Designing a minibinder for an acetolactate synthase regulatory domain

The target is an acetolactate synthase 3 regulatory subunit domain protein from Sphingomonadales. Its site combines an exposed beta strand, the face of a neighboring helix and nearby loops. A strand edge offers backbone hydrogen bonds to a partner, while the side chains around it select for shape and charge.

Target sequence: MRNAPDHARMFIEFAAAEGAMVRMLGLVERRGFIVHRAAMAEQPCGRRATLALTVEPRDESRSIDRLALQLGRLHGVGRVDHETALIREQAA

Starting binder, 65 residues: MIFDFERYMPSEEELRELDRQAKELVEEEGVRKILIYIGVEDGKRRFLEFDPKEGRFREKEAPLD

Modelled complex:
């Protein structure tokens, strides 16, 4: 039985700052992931935001765990959570 | 799951639903800014940003980096 490519959902809390979302998207892509979906919402306080990503590794050598660590090292980035899900073709 | 669409550019029907959901987030939860990434075109990143005054998403662009 052939495995479908894994998509990963990532949830990133970060300090609201101009250009932060774009910088994170660039990092994700430079590390060999395809960004399928991305949405950002700034919290009521105006100082924090959450980015939700759906990404796919370009090959099996790419690690979501390593990507999460790399994102967490960026200035202003706090919590980075992720979960891996199969492509939802049959679920949708 | 908020803002779940499968195309780079939503249809008019999908945009109306996104507008409704965003309006609820702003009014009910106090969310201040909402951006949805819709892809790259002509070397620039394209987004939809919710405008709470108009109650609609509007397109915005940003550099790749």
């Amino acid at each position: 039985m052939r495995n479908a490519p894994d998509h990963a959902r990532m949830f990133i809390e970060f300090a609201a700052a101009e250009g932060a979302m774009v910088r994170m998207l660039g990092l994700v892509e430079r590390r060999g992931f395809i960004v399928h979906r991305a949405a950002m919402a700034e919290q009521p306080c105006g100082r924090r935001a959450t980015l939700a990503l759906t990404v796919e590794p370009r090959d099996e050598s790419r690690s979501i765990d390593r990507l999460a660590l790399q994102l967490g090292r960026l200035h202003g980035v706090g919590r980075v959570d992720h979960e891996t899900a199969l492509i939802r073709e049959q679920a949708a | 799951m908020i803002f779940d669409f499968e195309r780079y550019m939503p249809s008019e029907e999908e945009l109306r639903e996104l507008d409704r959901q965003a309006k609820e987030l702003v009014e009910e939860e106090g969310v201040r800014k909402i951006l949805i990434y819709i892809g790259v075109e002509d070397g620039k990143r394209r987004f939809l940003e919710f405008d709470p005054k108009e109650g609609r998403f509007r397109e915005k662009e940003a550099p790749l980096d």

All structures and binding outcomes here are computed rather than measured.

At the start, the binder's first strand pairs with target Ala38, Met40 and Glu42. Binder Leu35, Tyr37 and Phe47 together cover Met21, Val22 and Leu25 on the target helix. Binder Asp4 forms a salt bridge with target Arg37, and binder Arg45 forms one with target Glu29. Each step changes the binder and is compared with the parent sequence, the best design so far.

In step 1, swap glutamate 6 to proline, arginine 7 to alanine and glutamate 29 to aspartate, and the design ends up a stronger predicted binder. Loop positions 6 and 7 previously made no lasting contact. Now Pro6 rests against target Arg37, and Ala7 forms a backbone hydrogen bond with target His36. Position 29, in the binder helix, still only grazes target Pro44. Binder Ile2 also settles onto target Ala39, Thr50 and Ala52. Proline restricts the backbone and may help organize the loop, though the changes cannot be credited separately. This becomes the parent sequence.

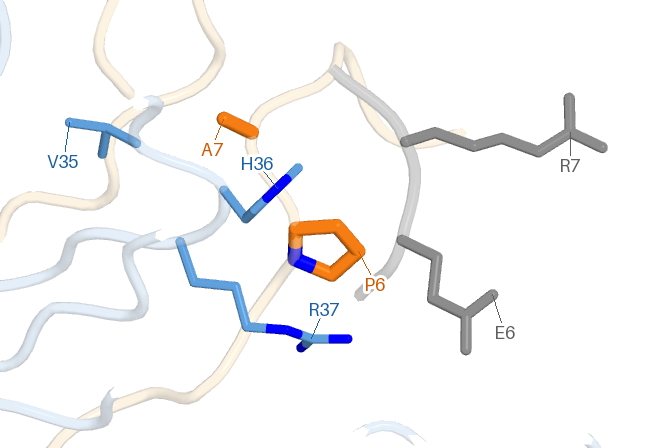
Arginine 7 to alanine and glutamate 6 to proline near target Val35, His36 and Arg37, with the old binder overlaid on the new pose (old side chains gray, new orange, target blue). These views use one predicted model apiece and draw its polar contacts as dashes; the discussion ignores those that don't recur across predictions.

In step 2, when you change phenylalanine 5 to tyrosine, arginine 32 to phenylalanine and leucine 64 to tyrosine, predicted affinity falls sharply. Strand position 32 keeps its backbone bond to target Glu42 but loses touch with Gly46. The other changes sit in loops at the interface's margins. A rigid ring may suit this target turn less well than flexible arginine, but the contacts do not explain so large a drop.

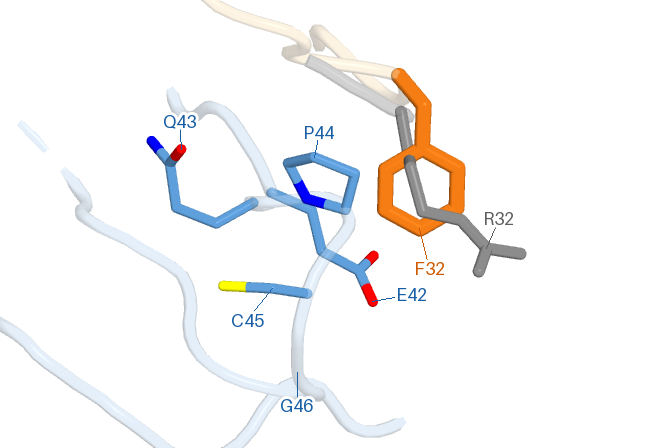
Arginine 32 to phenylalanine beside target residues Glu42 through Gly46.

Step 3 changes proline 6 to leucine, isoleucine 36 to phenylalanine and tyrosine 37 to arginine; predicted binding is greatly diminished. The complex cannot be placed reliably, so the new contacts are unknown. In the parent, Tyr37 lies against target Leu25, Val35 and Ala38, a nonpolar patch that plausibly resists a charge. Losing Pro6 or enlarging strand residue 36 may also contribute.

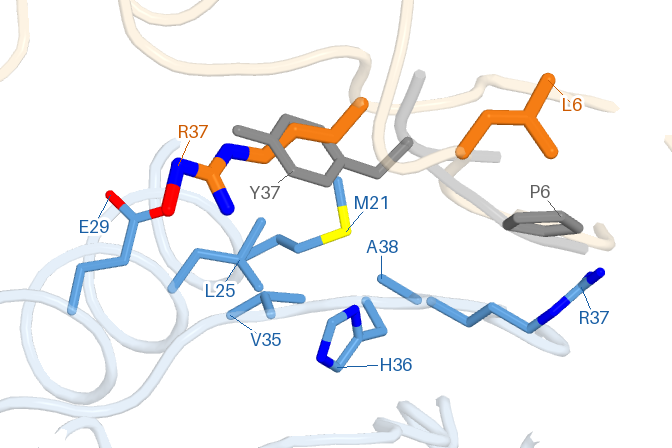
Tyrosine 37 to arginine and proline 6 to leucine, with target residues including Leu25, Val35, Arg37 and Ala38.

In step 4, per the model, aspartate 4 to asparagine probably leaves affinity about the same. The parent's Asp4 forms salt bridges with target Arg9 and Arg37. Asparagine gives these up but still hydrogen bonds to Arg37, suggesting that a neutral polar group can serve here. The parent stays.

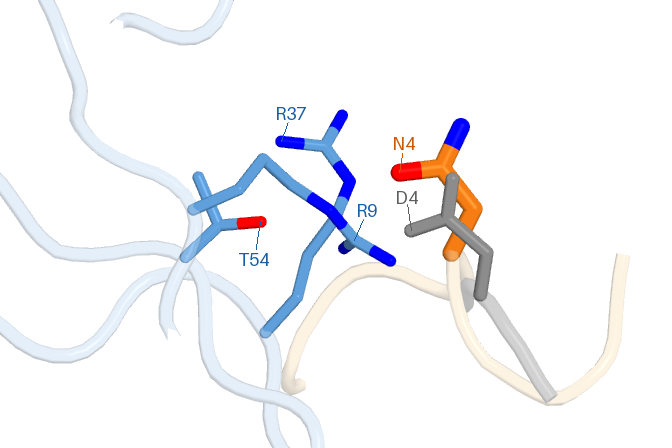
Aspartate 4 to asparagine near target Arg9, Arg37 and Thr54.

In step 5, swap glutamine 21 to glutamate and the design is expected to bind much like the parent, which is kept. Neither side chain at this helix position engages the target. As in step 4, binder Phe3 takes over from Ile2 at target Ala39, so the binder's tip seems able to rearrange at little cost.

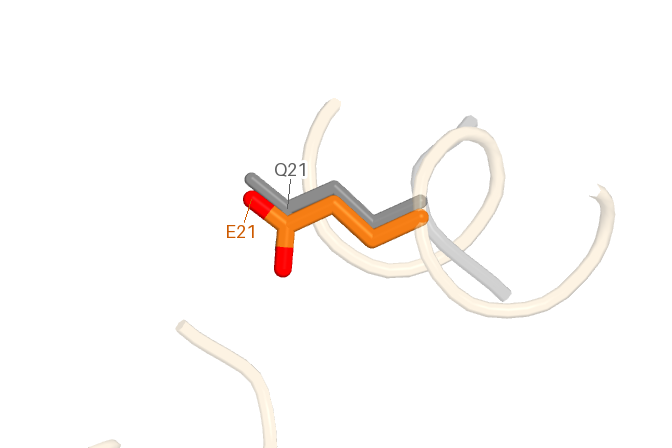
Glutamine 21 to glutamate, with no target residue near enough to draw.

In step 6, when you change aspartate 4 to alanine, tyrosine 37 to serine and aspartate 65 to glutamine, predicted affinity drops steeply. Ala4 can make no salt bridges. Ser37 retains the backbone bond to target Ala38 but leaves the nonpolar patch, and binder Phe47 loses target Leu25. The terminal Gln65 stays peripheral. Strand pairing apparently cannot make up for these combined side-chain losses.

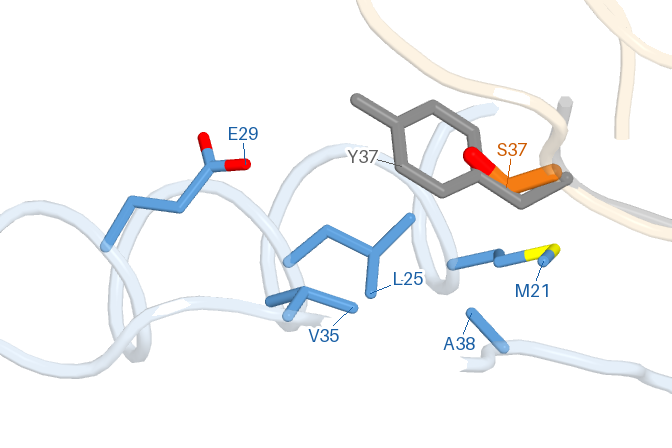
Tyrosine 37 to serine, with target residues including Leu25, Val35 and Ala38.

Step 7 changes leucine 35 to valine, tyrosine 37 to tryptophan and proline 63 to valine; modelled binding is much weaker. The shorter Val35 of the binder no longer reaches target Met21, and position 63 loses a glancing contact with target Val22. Trp37 keeps tyrosine's partners, yet binder Phe47 parts from target Leu25. The larger ring may disturb its neighbors, though it is not tested alone.

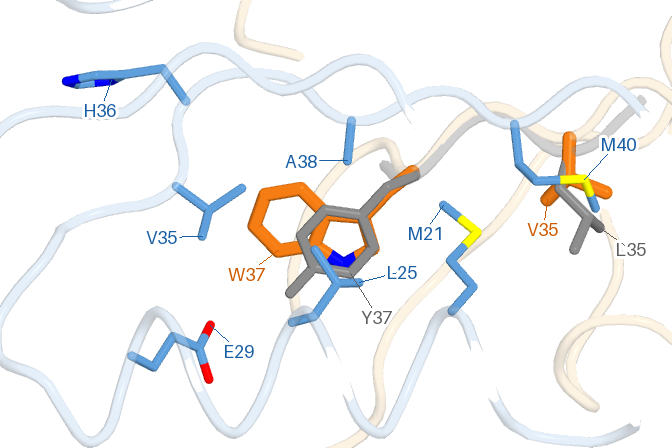
Tyrosine 37 to tryptophan and leucine 35 to valine, with target residues including Met21, Leu25, Val35 and Met40.

In step 8, the model suggests that valine 31 to alanine, arginine 32 to glutamine and isoleucine 36 to threonine lower affinity. Ala31 loses target Ala41, and Gln32 keeps its backbone bond and Pro44 but leaves Gln43 and Gly46. Thr36 gains a contact with target Ala39. The shorter side chains at 31 and 32 may cover the target's turn less well.

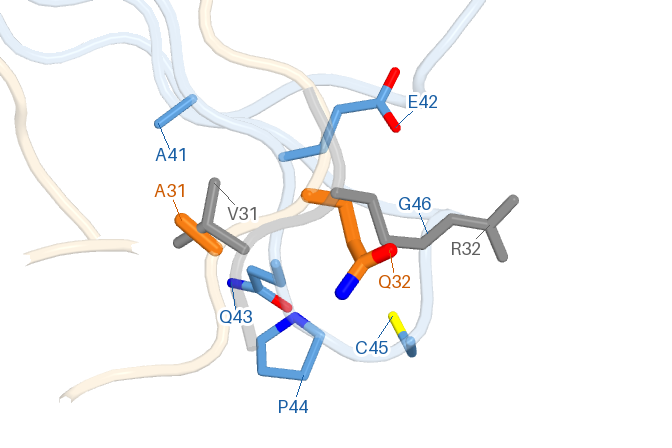
Arginine 32 to glutamine and valine 31 to alanine beside target residues Ala41 through Gly46.

In step 9, swap tyrosine 8 to arginine and predicted binding ends up stronger. Tyr8 had no persistent partner, and Arg8 only brushes target Gln90. However, binder Asp4 gains a salt bridge with target Arg88, while binder Val31 loses target Ala41. The benefit may be indirect, through the positioning of the binder's loop. This is the new parent sequence.

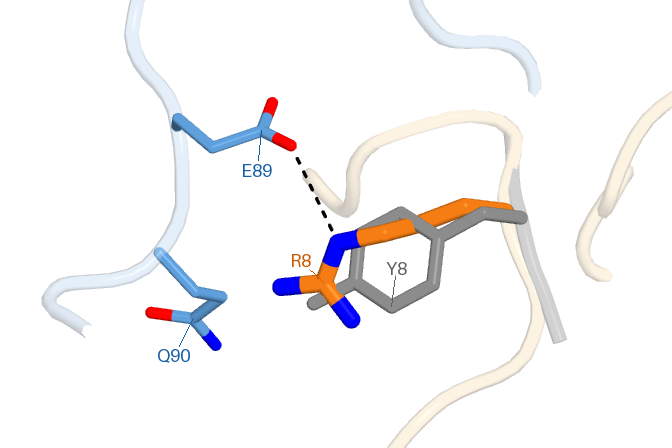
Tyrosine 8 to arginine near target Glu89 and Gln90.

In step 10, when you change phenylalanine 3 to glutamate, computed affinity falls. Phe3 made only light contact with target Arg9 and Ala39, whereas Glu3 forms a salt bridge with Arg9. Meanwhile binder Asp4 loses its bridge to target Arg37, and Ile2 leaves target Ala52. A new charge pair can apparently cost more nearby than it brings.

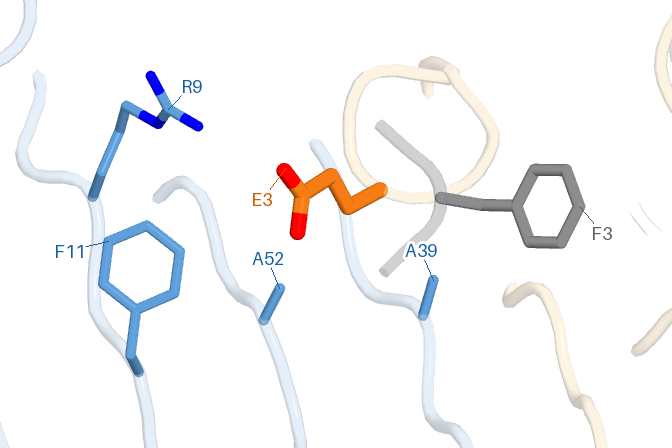
Phenylalanine 3 to glutamate near target Arg9, Phe11, Ala39 and Ala52.

Step 11 changes glutamate 14 to aspartate, leucine 35 to proline and leucine 64 to methionine; predicted binding is severely reduced. No trustworthy arrangement of the complex emerges. Positions 14 and 64 are marginal in the parent, but Leu35 pairs with the backbone of target Met40. Proline lacks an amide hydrogen and distorts strands, making it the likeliest cause.

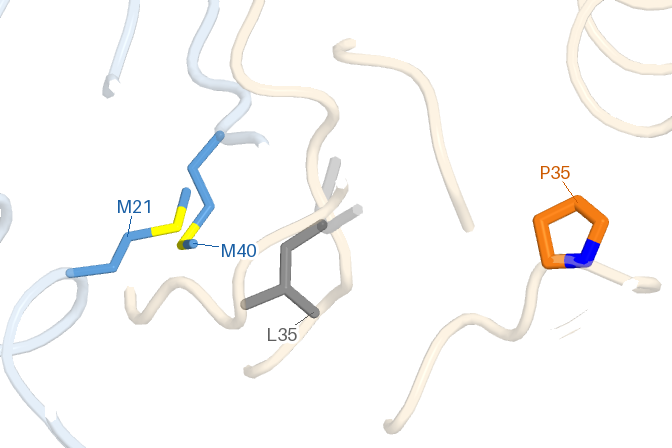
Leucine 35 to proline, overlaid on the parent's pose, near target Met21 and Met40.

In step 12, per the model, alanine 7 to aspartate probably lowers affinity a great deal. Asp7 keeps the backbone bond to target His36 and now leans on that residue. Binder Asp4, however, loses its bridge to target Arg9 and its backbone bond to Arg37. The larger, charged side chain seems to displace the loop.

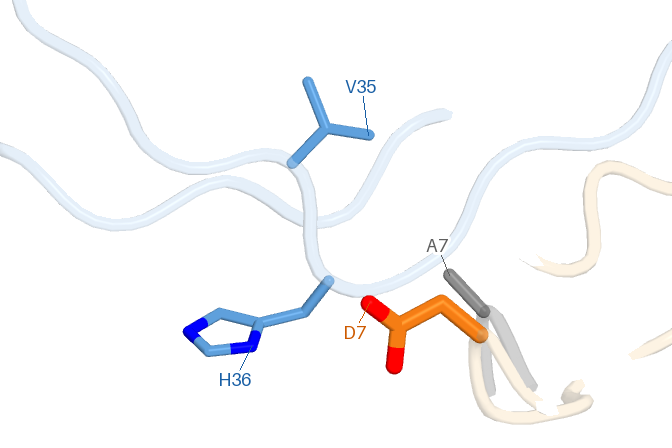
Alanine 7 to aspartate beside target Val35 and His36.

In step 13, swap phenylalanine 5 to asparagine, isoleucine 36 to valine and arginine 45 to leucine, and the design is predicted to be a far weaker binder. Position 5 loses target Gln90, while 36 stays marginal. On the binder's second strand, Leu45 meets target Val22 and Leu25 but cannot bridge to Glu29. Nonpolar contact may be a poor substitute for that charge pair, although binder Asp4 also loses target Arg9.

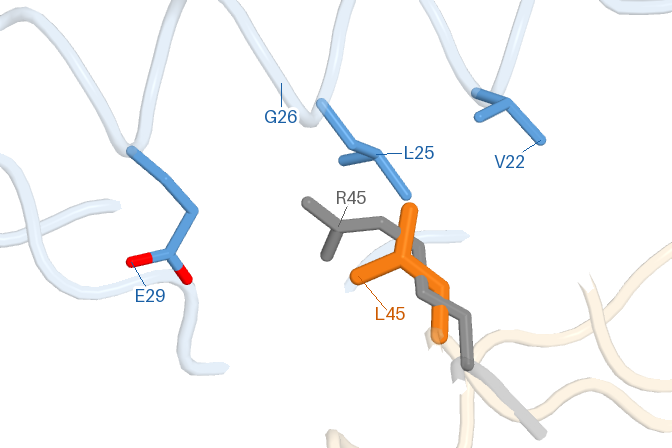
Arginine 45 to leucine facing target Val22, Leu25, Gly26 and Glu29.

In step 14, when you change arginine 8 to glutamine, glutamate 14 to alanine and arginine 45 to valine, expected affinity plunges. Positions 8 and 14 lose their light contact with target Gln90. Val45 reaches target Val22 but neither Leu25 nor Glu29, and binder Asp4 loses its bridges to target Arg9 and Arg88. Both regions suffer, so the blame may be shared.

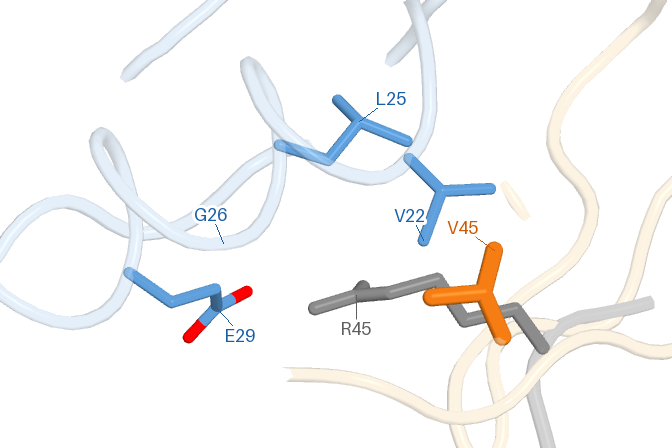
Arginine 45 to valine facing target Val22, Leu25, Gly26 and Glu29.

Step 15 changes glutamate 14 to lysine; predicted binding is diminished. This helix position loses only a faint contact with target Gln90, but binder Asp4 parts from target Arg9, and Phe5 replaces it in the backbone bond to target Arg37. Reversing the charge near an arginine-rich surface may shift the loop.

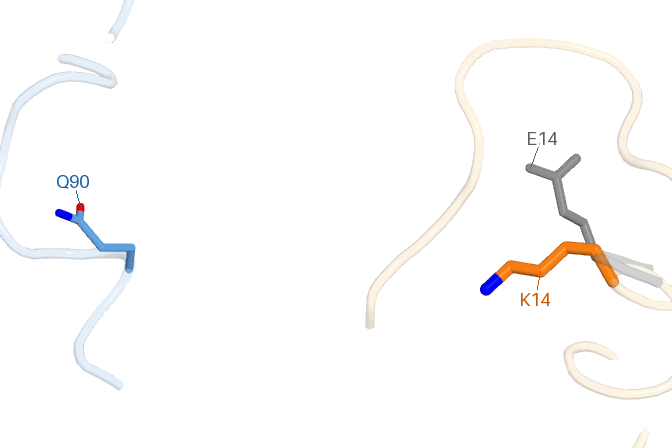
Glutamate 14 to lysine near target Gln90.

In step 16, by the model's estimate, leucine 35 to methionine makes little difference to affinity. Met35 keeps its backbone bond and side-chain contact with target Met40, though it loses Met21. A flexible nonpolar residue of similar size seems adequate. The parent is retained.

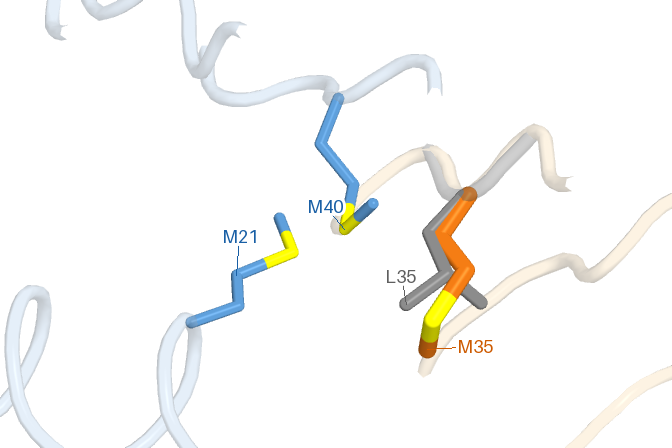
Leucine 35 to methionine beside target Met21 and Met40.

In step 17, swap alanine 7 to leucine, arginine 8 to leucine and leucine 35 to arginine, and predicted binding ends up much weaker. Leu7 touches target His36 and Arg37 but loses its backbone bond, and Leu8 leaves target Gln90. Arg35 keeps leucine's contacts while placing a charge against target Met21 and Met40. Either that mismatch or the disturbed loop could be responsible.

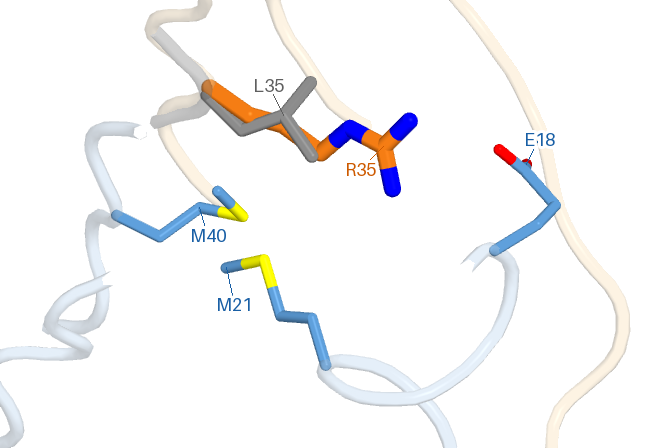
Leucine 35 to arginine near target Glu18, Met21 and Met40.

In step 18, when you change aspartate 4 to phenylalanine, proline 6 to aspartate and arginine 45 to lysine, modelled affinity falls heavily. Lys45 preserves the contacts with target Leu25 and Glu29, which points toward the loop changes. Phe4 loses all of aspartate's polar bonds. Asp6 bridges to target Arg37 but gives up proline's rigidity and its contact with target Gln90.

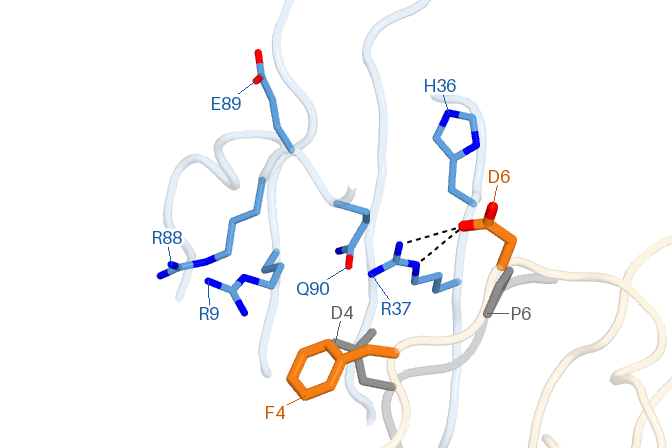
Aspartate 4 to phenylalanine and proline 6 to aspartate, with target residues including Arg9, Arg37, Arg88 and Gln90.

The best design comes from step 9 and carries Pro6, Ala7, Arg8 and Asp29. It is predicted to bind far better than the starting design, with a confidently modelled interface.

Final binder: MIFDFPARMPSEEELRELDRQAKELVEEDGVRKILIYIGVEDGKRRFLEFDPKEGRFREKEAPLD

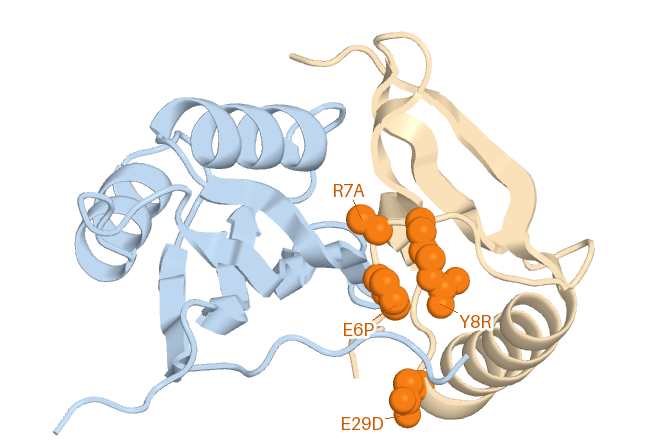
The final complex, with the target pale blue, the binder pale orange and side chains that differ from the start as orange spheres.

The predictions favor a binder strand that pairs with target Ala38, Met40 and Glu42, with leucine or methionine at binder position 35 and tyrosine at 37, and Phe47 alongside to cover the target helix. They favor long, positive side chains at 45, facing target Glu29, and at 32, along the target's turn, although these positions are only changed together with others. In the binder's opening loop, they favor aspartate or asparagine at 4 facing target Arg37, proline at 6, a small alanine at 7 and arginine at 8.

They disfavor acids at binder positions 3 and 7 and lysine at 14. With less certainty, they also warn against proline in the pairing strand, charges on the nonpolar patch, and much smaller or larger residues at 37. Above all, they favor keeping the existing polar network intact, since a new contact can displace more useful ones nearby.